The starting design is a nanobody (VHH) of 121 residues, modelled against a largely helical surface of a YolD-like family protein from Sporosarcina.

Target sequence: MTAIPKPKASRSGGIQGPKLTKTDYLEIGERIGESIEFGVKVEVMVFAHKRYDSYTGVVKGVEDRRGLLSLQMGYENINMNNIVSVK

Starting nanobody: QWQLVESGGGLVQAGGSLRLSCTASGRNFSIYGFGWYRQTAGNEREWVAFIFYTDVTDYADSVKGRFTISRDNAKNTVYLQMNSLKPEDTAVYYCARARLSGGGGATPDYWGQGTPVTVSS

The two are predicted to dock like this:
Amino acid sequence: MTAIPKPKASRSGGIQGPKLTKTDYLEIGERIGESIEFGVKVEVMVFAHKRYDSYTGVVKGVEDRRGLLSLQMGYENINMNNIVSVK
Amino acid sequence: QWQLVESGGGLVQAGGSLRLSCTASGRNFSIYGFGWYRQTAGNEREWVAFIFYTDVTDYADSVKGRFTISRDNAKNTVYLQMNSLKPEDTAVYYCARARLSGGGGATPDYWGQGTPVTVSS
């Protein structure tokens, strides 16, 4: 198994987010779980609004509002549907 | 630390429907993926369906269009709605938490005890 390559951010209008595999979804969940349970720092990469952004830190938890999962890291609430990798 | 308990199995006539439930105990249910498997005597367990923390699902070809996997994170529960049942669907159905294996595939790490389903002709 290989990790998803980190695509280079493109200029506006042209970028498509990566398509995630079943393996990627499992890895994301497992890494988040490790961070919550053991306090491991993780780097969370998101794709939203045609750009990539990353957040590094310990995941405090996950909030579920009507099936929408938000990852809690510091002051950030990250839509889990936008997560493309967790390292 | 994880326990999975299936329920909802039983006897049903061909063409009928059943809904299976899998209630999990364990932390952070909402971020994990789960699957349904089934097994007949003398055979290996056969994958049926997966659901991830998103709305992404996948199904074995033999059940596409007839079975629907879903989840309710508030109840720590995964469901398998089985419609248009056939005698070939007769099996013990197992819920499992999916885990990333060292080979890159999904290999369950926690299993329920199973719930038997019998579809009569």

Residues are numbered sequentially along each chain, not by an antibody scheme. All three binding loops reach the target. In CDR1, Ile31 lies against the target's Ile32, Val62 and Met80. In CDR2, Phe52, Tyr53, Thr54 and Val56 gather around target Tyr25, while Asp58 forms a salt bridge with target Lys22. In CDR3, Ala98 and Leu100 meet the target helix between Thr23 and Glu30.

All structures and changes in binding described here come from computation, and none from experiment. Each variant is built on, and compared with, the best design so far, called the template.

## Variant 1: position 106

Changing alanine 106 to aspartate in CDR3 leaves predicted affinity about the same. Ala106 only grazes target Leu26, whereas Asp106 forms a salt bridge with target Lys22. Meanwhile, the binder's Phe52 loses its contact with Leu26, which may offset the new charge pair. The starting design remains the template.

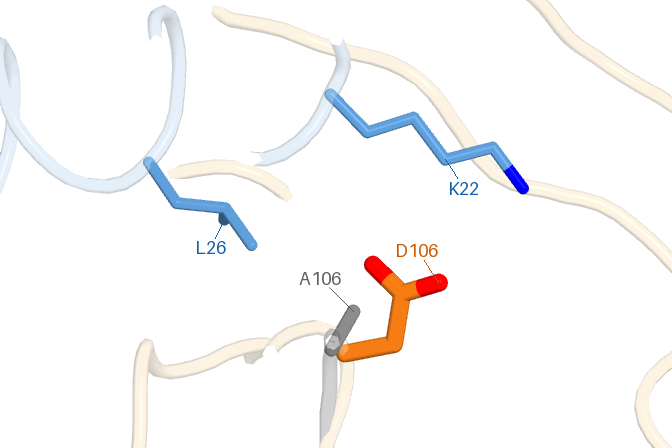
Alanine 106 to aspartate beside target Lys22 and Leu26, with the old side chain in gray, the new one in orange and target residues in blue. The close-ups each come from a single predicted structure, whose polar contacts are dashed; the description keeps to bonds found in a majority of the models.

## Variant 2: position 28

With asparagine 28 changed to histidine in CDR1, predicted affinity holds steady. The histidine ring rests on target Ile36, which asparagine hardly reaches, and the binder's Phe50 picks up a contact with target Leu26. Added contacts do not necessarily improve a design, and the substitution is not kept.

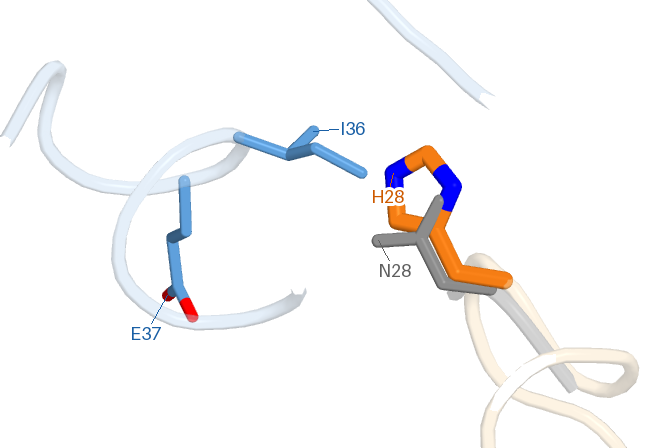
Asparagine 28 to histidine, with target Ile36 and Glu37.

## Variant 3: position 52

Predicted affinity decreases when phenylalanine 52 is changed to glutamate. In the template, this CDR2 ring lies against the target's Lys22, Tyr25 and Leu26. The variant cannot be placed reliably on the target, so its contacts are unknown. A carboxylate probably substitutes poorly for nonpolar packing, even with a lysine nearby, and Phe52 stays.

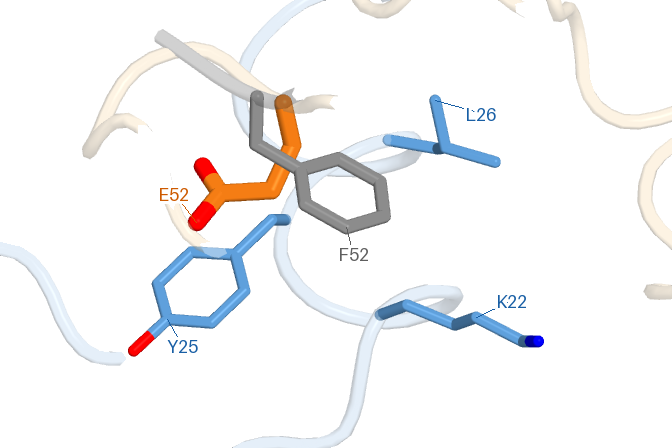
Phenylalanine 52 to glutamate, with target Lys22, Tyr25 and Leu26.

## Variant 4: positions 53 and 106

Tyrosine 53 to methionine, together with alanine 106 to arginine, decreases predicted affinity. Tyr53 sits among the target's Tyr25, Ile28, Leu69 and Met80, while Ala106 is peripheral. Losing the aromatic ring is a plausible cause, but the variant has no dependable pose and the two effects cannot be separated. Neither substitution is kept.

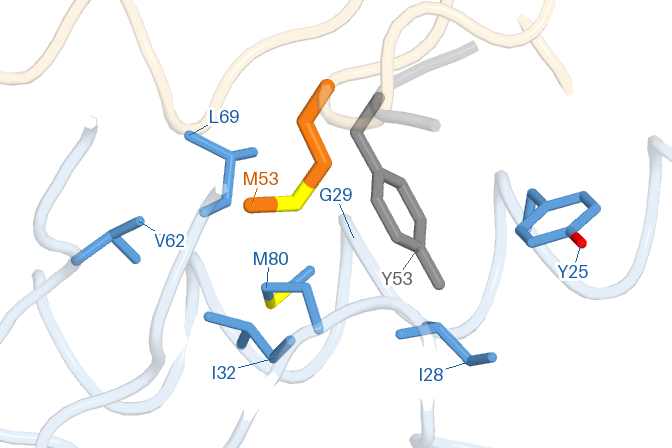
Tyrosine 53 to methionine, amid target residues including Tyr25, Ile28, Leu69 and Met80.

## Variant 5: position 53

Changing tyrosine 53 to isoleucine on its own decreases predicted affinity. The binding mode is again uncertain, but the result suggests that hydrophobicity alone does not satisfy the patch around target Ile28 and Met80. A short, branched side chain may lack the reach and flat face of a ring. The template keeps Tyr53.

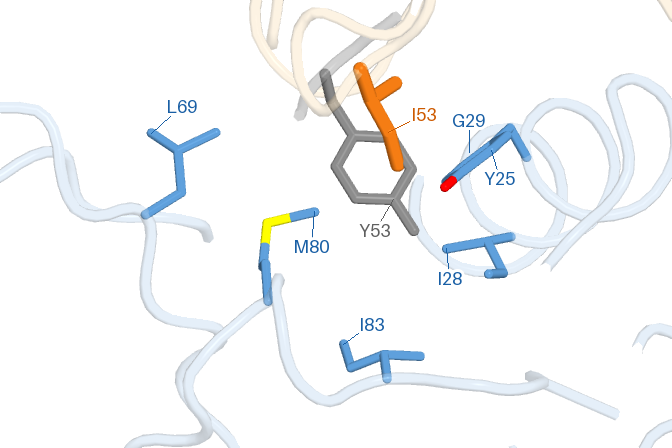
Tyrosine 53 to isoleucine, amid target residues including Tyr25, Ile28, Leu69 and Met80.

## Variant 6: positions 58 and 100

This variant combines aspartate 58 to valine with leucine 100 to valine, and predicted affinity decreases sharply. In the template, Asp58 pairs with target Lys22, while Leu100 touches target Thr23 and Glu27 and makes a backbone hydrogen bond to Glu30. Valine cannot form the salt bridge, and its branching might also strain CDR3. No reliable pose emerges, and the pair is dropped with the blame unresolved.

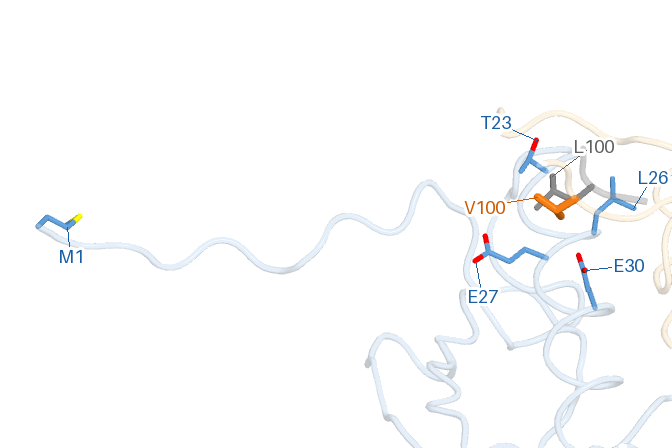
Leucine 100 to valine, near target Thr23, Leu26, Glu27 and Glu30.

## Variant 7: positions 27 and 104

Arginine 27 to serine and glycine 104 to arginine together have little effect on predicted affinity. In this template, Arg27 only brushes target Glu37, and the Gly104 backbone forms a hydrogen bond with target Thr23. Neither replacement holds a steady contact, so those interactions appear dispensable in this setting. The template is unchanged.

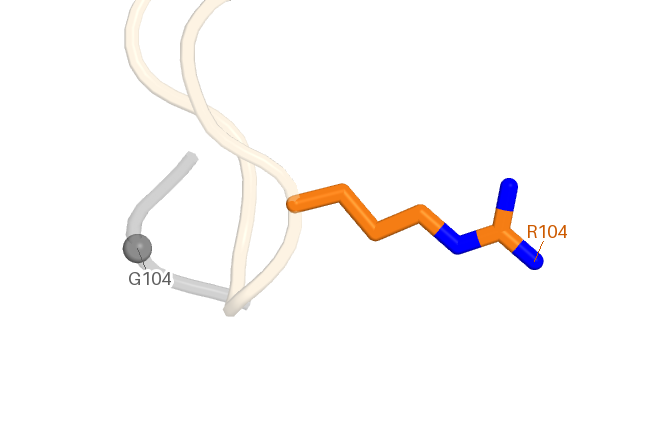
Glycine 104 to arginine, with the old binder overlaid on the new pose and no target residue close enough to draw.

## Variant 8: position 99

When arginine 99 is changed to tyrosine in CDR3, predicted affinity decreases. Arg99 makes only glancing contact with target Leu26 and Glu30, and the variant has no trustworthy pose, so contacts do not explain the loss. The arginine may support the loop's shape or complement the acidic helix nearby, and it is retained.

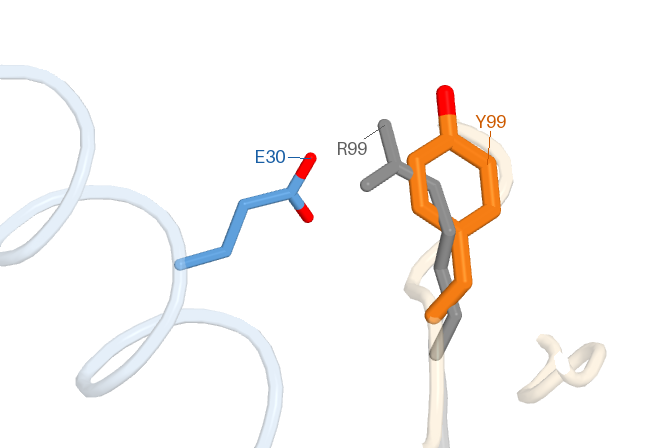
Arginine 99 to tyrosine, with target Glu30.

## Variant 9: position 56

Predicted affinity is essentially unchanged by valine 56 to tryptophan. The larger side chain keeps valine's contact with target Tyr25 and extends to Lys22, but the binder's Asp58 stops packing against that lysine. This looks like an exchange of one contact for another, and Val56 stays.

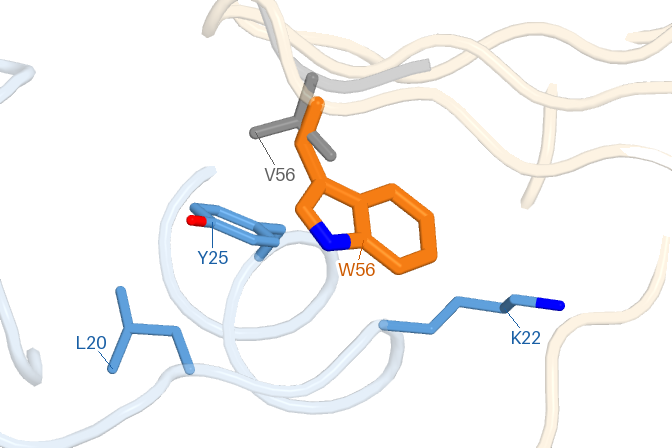
Valine 56 to tryptophan, with target Leu20, Lys22 and Tyr25.

## Variant 10: position 54

Threonine 54 to isoleucine makes no clear difference to predicted affinity. Both branched side chains lean on target Tyr25, which suggests that the threonine hydroxyl adds little. Elsewhere in the binder, Leu100 gains contact with target Leu26 and Tyr53 loses contact with target Leu69. The substitution is not carried forward.

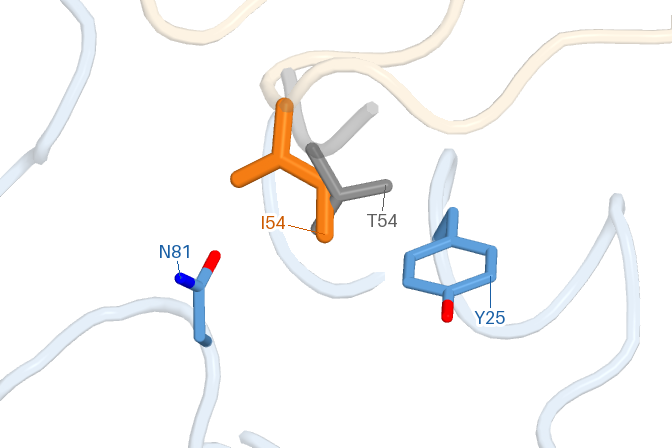
Threonine 54 to isoleucine, with target Tyr25 and Asn81.

## Variant 11: position 100

Changing leucine 100 to alanine greatly increases predicted affinity. Alanine gives up the contact with target Thr23, but still touches Glu27 and preserves the backbone hydrogen bond to Glu30. Since no new contact appears, a likely explanation is that leucine is too bulky for this polar stretch of helix, and a methyl group lets the loop sit more comfortably. This variant becomes the template.

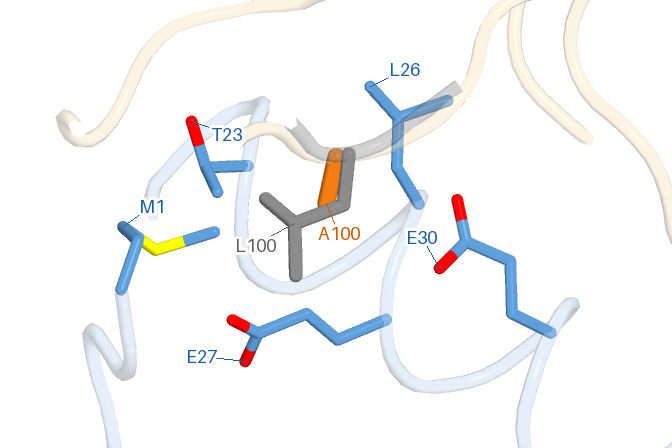
Leucine 100 to alanine, near target Thr23, Leu26, Glu27 and Glu30.

## Variant 12: position 98

With alanine 98 changed to leucine, predicted affinity increases. Both residues contact target Leu26, but the longer side chain probably covers that nonpolar neighbour more fully. Positions only two residues apart can thus favor opposite changes in size. Leu98 joins Ala100 in the template.

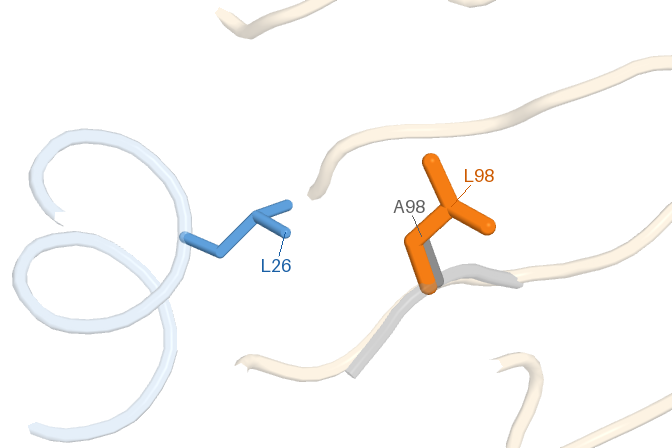
Alanine 98 to leucine, with target Leu26.

## Variant 13: positions 54 and 108

Threonine 54 to aspartate, paired with proline 108 to alanine, increases predicted affinity. Residue 54 leaves target Tyr25 and lightly touches Gly67, Leu68, Leu69, Met80 and Asn81. Residue 108 has no steady target contact in either form. Aspartate may suit the polar groups around Asn81, or removing proline may relax CDR3, but neither substitution is tested alone. Both enter the template.

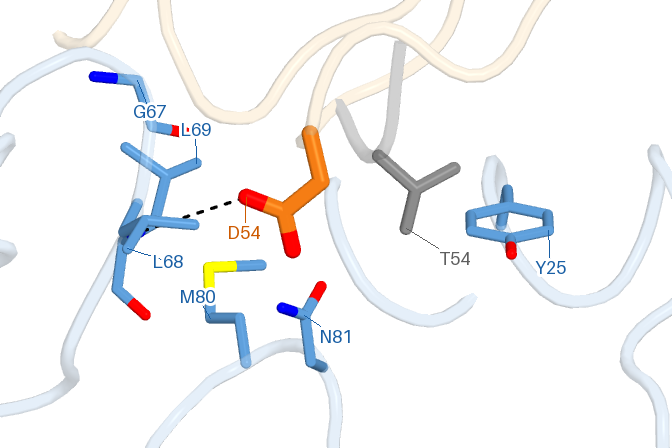
Threonine 54 to aspartate, with target Tyr25, Gly67, Leu68, Leu69, Met80 and Asn81.

## Variant 14: position 98

Changing leucine 98 to isoleucine decreases predicted affinity. Either isomer contacts target Leu26, so the difference presumably lies in shape. Isoleucine branches closer to the backbone and may meet that leucine at a less favorable angle. The template retains Leu98.

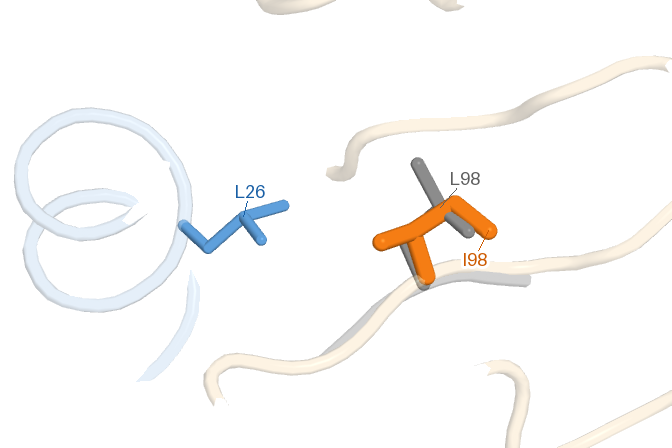
Leucine 98 to isoleucine, with target Leu26.

## Variant 15: position 53

After tyrosine 53 is changed to phenylalanine, predicted affinity stays about level. Both rings nestle against the target's Tyr25, Ile28 and Met80. Set beside the loss with isoleucine, this suggests that the ring matters and the hydroxyl is optional. Tyr53 remains in the template.

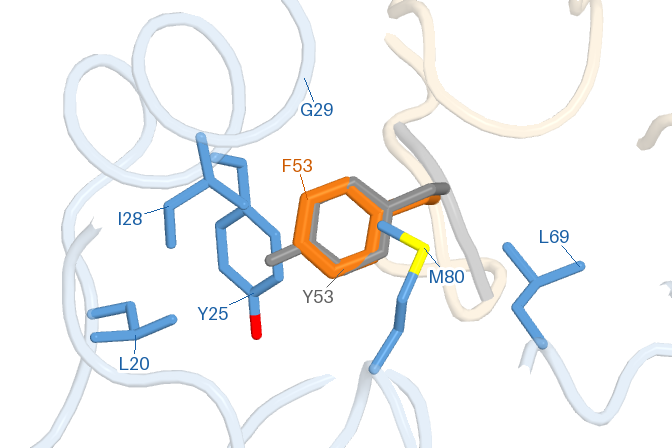
Tyrosine 53 to phenylalanine, amid target residues including Tyr25, Ile28 and Met80.

## Variant 16: position 100

Alanine 100 to serine leaves predicted affinity much as it is. Serine keeps the backbone hydrogen bond to target Glu30 and adds one from its side chain, but loses the packing against Glu27. A small polar residue seems to serve about as well as a small nonpolar one, and Ala100 stays.

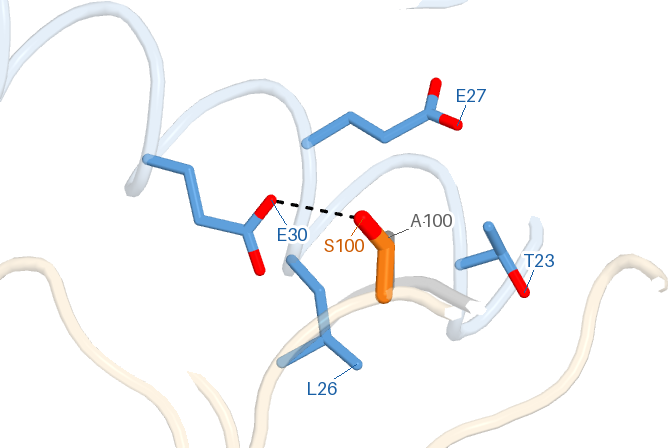
Alanine 100 to serine, with target Thr23, Leu26, Glu27 and Glu30.

## Variant 17: positions 30 and 52

Combining serine 30 to tyrosine with phenylalanine 52 to glutamine brings a large decrease in predicted affinity. Residue 30 moves from target Leu69 to Val62. Gln52 touches target Tyr25 and hydrogen bonds to its backbone, but lacks phenylalanine's contacts with Lys22 and Leu26. The binder's Phe50 takes up those contacts, while its Arg27 loses packing against target Glu37. Removal of the ring at 52 is a reasonable suspect given variant 3, though Tyr30 may contribute. Both substitutions are discarded.

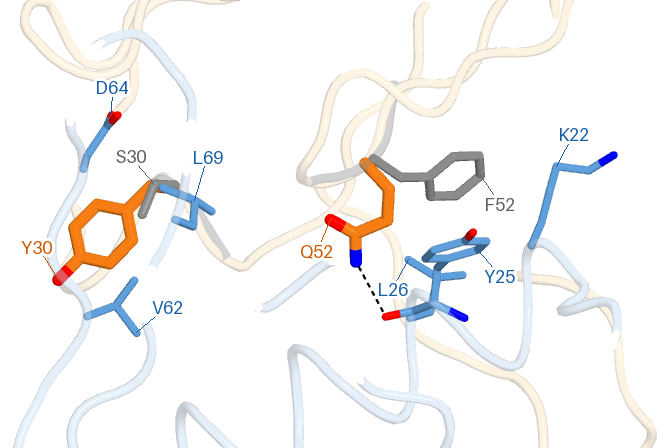
Phenylalanine 52 to glutamine and serine 30 to tyrosine, with target Lys22, Tyr25, Leu26, Val62, Asp64 and Leu69.

## Variant 18: position 100

When alanine 100 is changed to tyrosine, predicted affinity decreases steeply. The ring reaches target Thr23 and Leu26 as well as Glu27, and the backbone bond to Glu30 survives. However, the binder's Gly105 loses a backbone hydrogen bond to Thr23, and its Arg27 loses the packing and salt bridge it has with target Glu37 in this template. Bulk at 100 probably shifts how the nanobody sits, so alanine is kept.

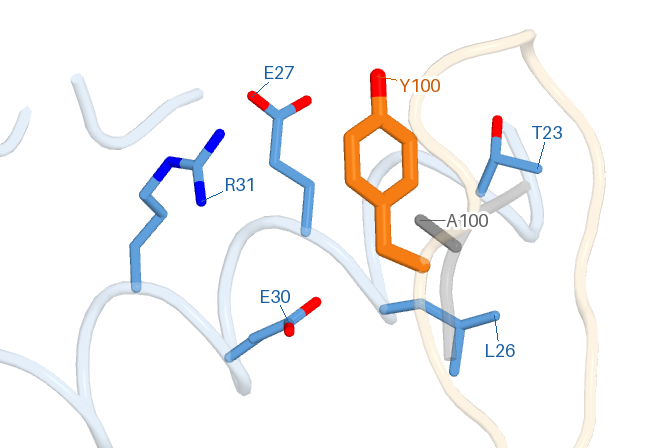
Alanine 100 to tyrosine, with target Thr23, Leu26, Glu27, Glu30 and Arg31.

## Variant 19: positions 55 and 102

Aspartate 55 to glycine, made alongside glycine 102 to serine, decreases predicted affinity. Neither position has a steady target contact before or after. Nearby, the binder's Asp54 gains packing and a hydrogen bond with target Tyr25, while Val56 loses its contact with that ring. Adding a glycine to one loop and removing one from another may alter their conformations, but the contacts do not settle the cause. The template stands.

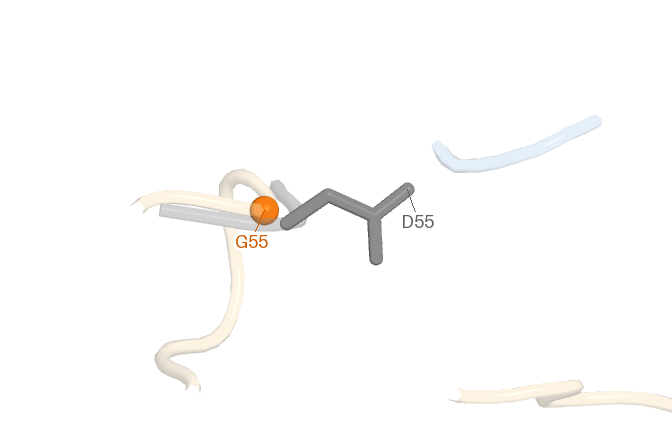
Aspartate 55 to glycine, with no target residue close enough to draw.

## What the predictions favor

The best design overall is variant 13, which carries leucine 100 to alanine, alanine 98 to leucine, threonine 54 to aspartate and proline 108 to alanine. Its predicted affinity is far higher than that of the starting nanobody, and its interface is modelled with confidence.

Final nanobody: QWQLVESGGGLVQAGGSLRLSCTASGRNFSIYGFGWYRQTAGNEREWVAFIFYDDVTDYADSVKGRFTISRDNAKNTVYLQMNSLKPEDTAVYYCARLRASGGGGATADYWGQGTPVTVSS

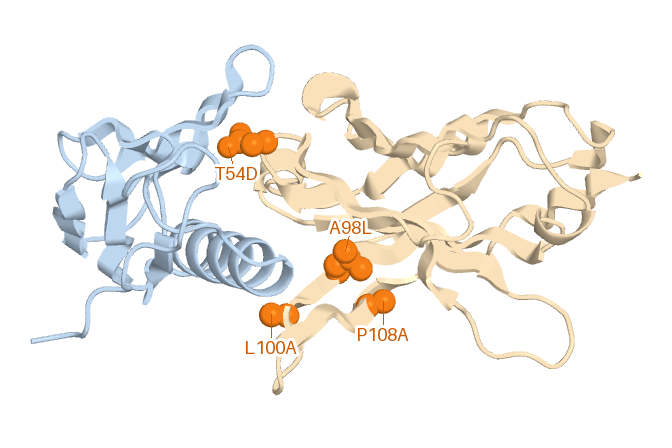
The whole final complex, with the target in pale blue, the binder in pale orange and side chains that differ from the start as orange spheres.

The predictions favor a binder that covers the target's nonpolar surface around Tyr25, Leu26, Ile28 and Met80 with side chains of the appropriate shape. That means phenylalanine at binder position 52, tyrosine or phenylalanine at 53, and leucine in preference to alanine or isoleucine at 98. At 100 they favor a small residue, alanine or serine, with the backbone hydrogen bonded to target Glu30. Asp54 and Ala108 are supported only as a pair.

Around this core, the binder's Ile31 extends the nonpolar contact toward target Ile32 and Val62, and its framework Asn73 hydrogen bonds to target Asp64, although neither position is varied. Salt bridges join binder Asp58 to target Lys22 and binder Arg27 to target Glu37, but no variant isolates their value.

The predictions argue against polar replacements for Phe52, nonaromatic residues at 53, bulk at 100 and tyrosine in place of Arg99. They also advise care with loop residues that do not touch the target. Extra contacts at 28, 56 or 106 bring no clear gain in predicted affinity, so this target appears to reward a good fit at the centre of the interface more than added contact at its edges.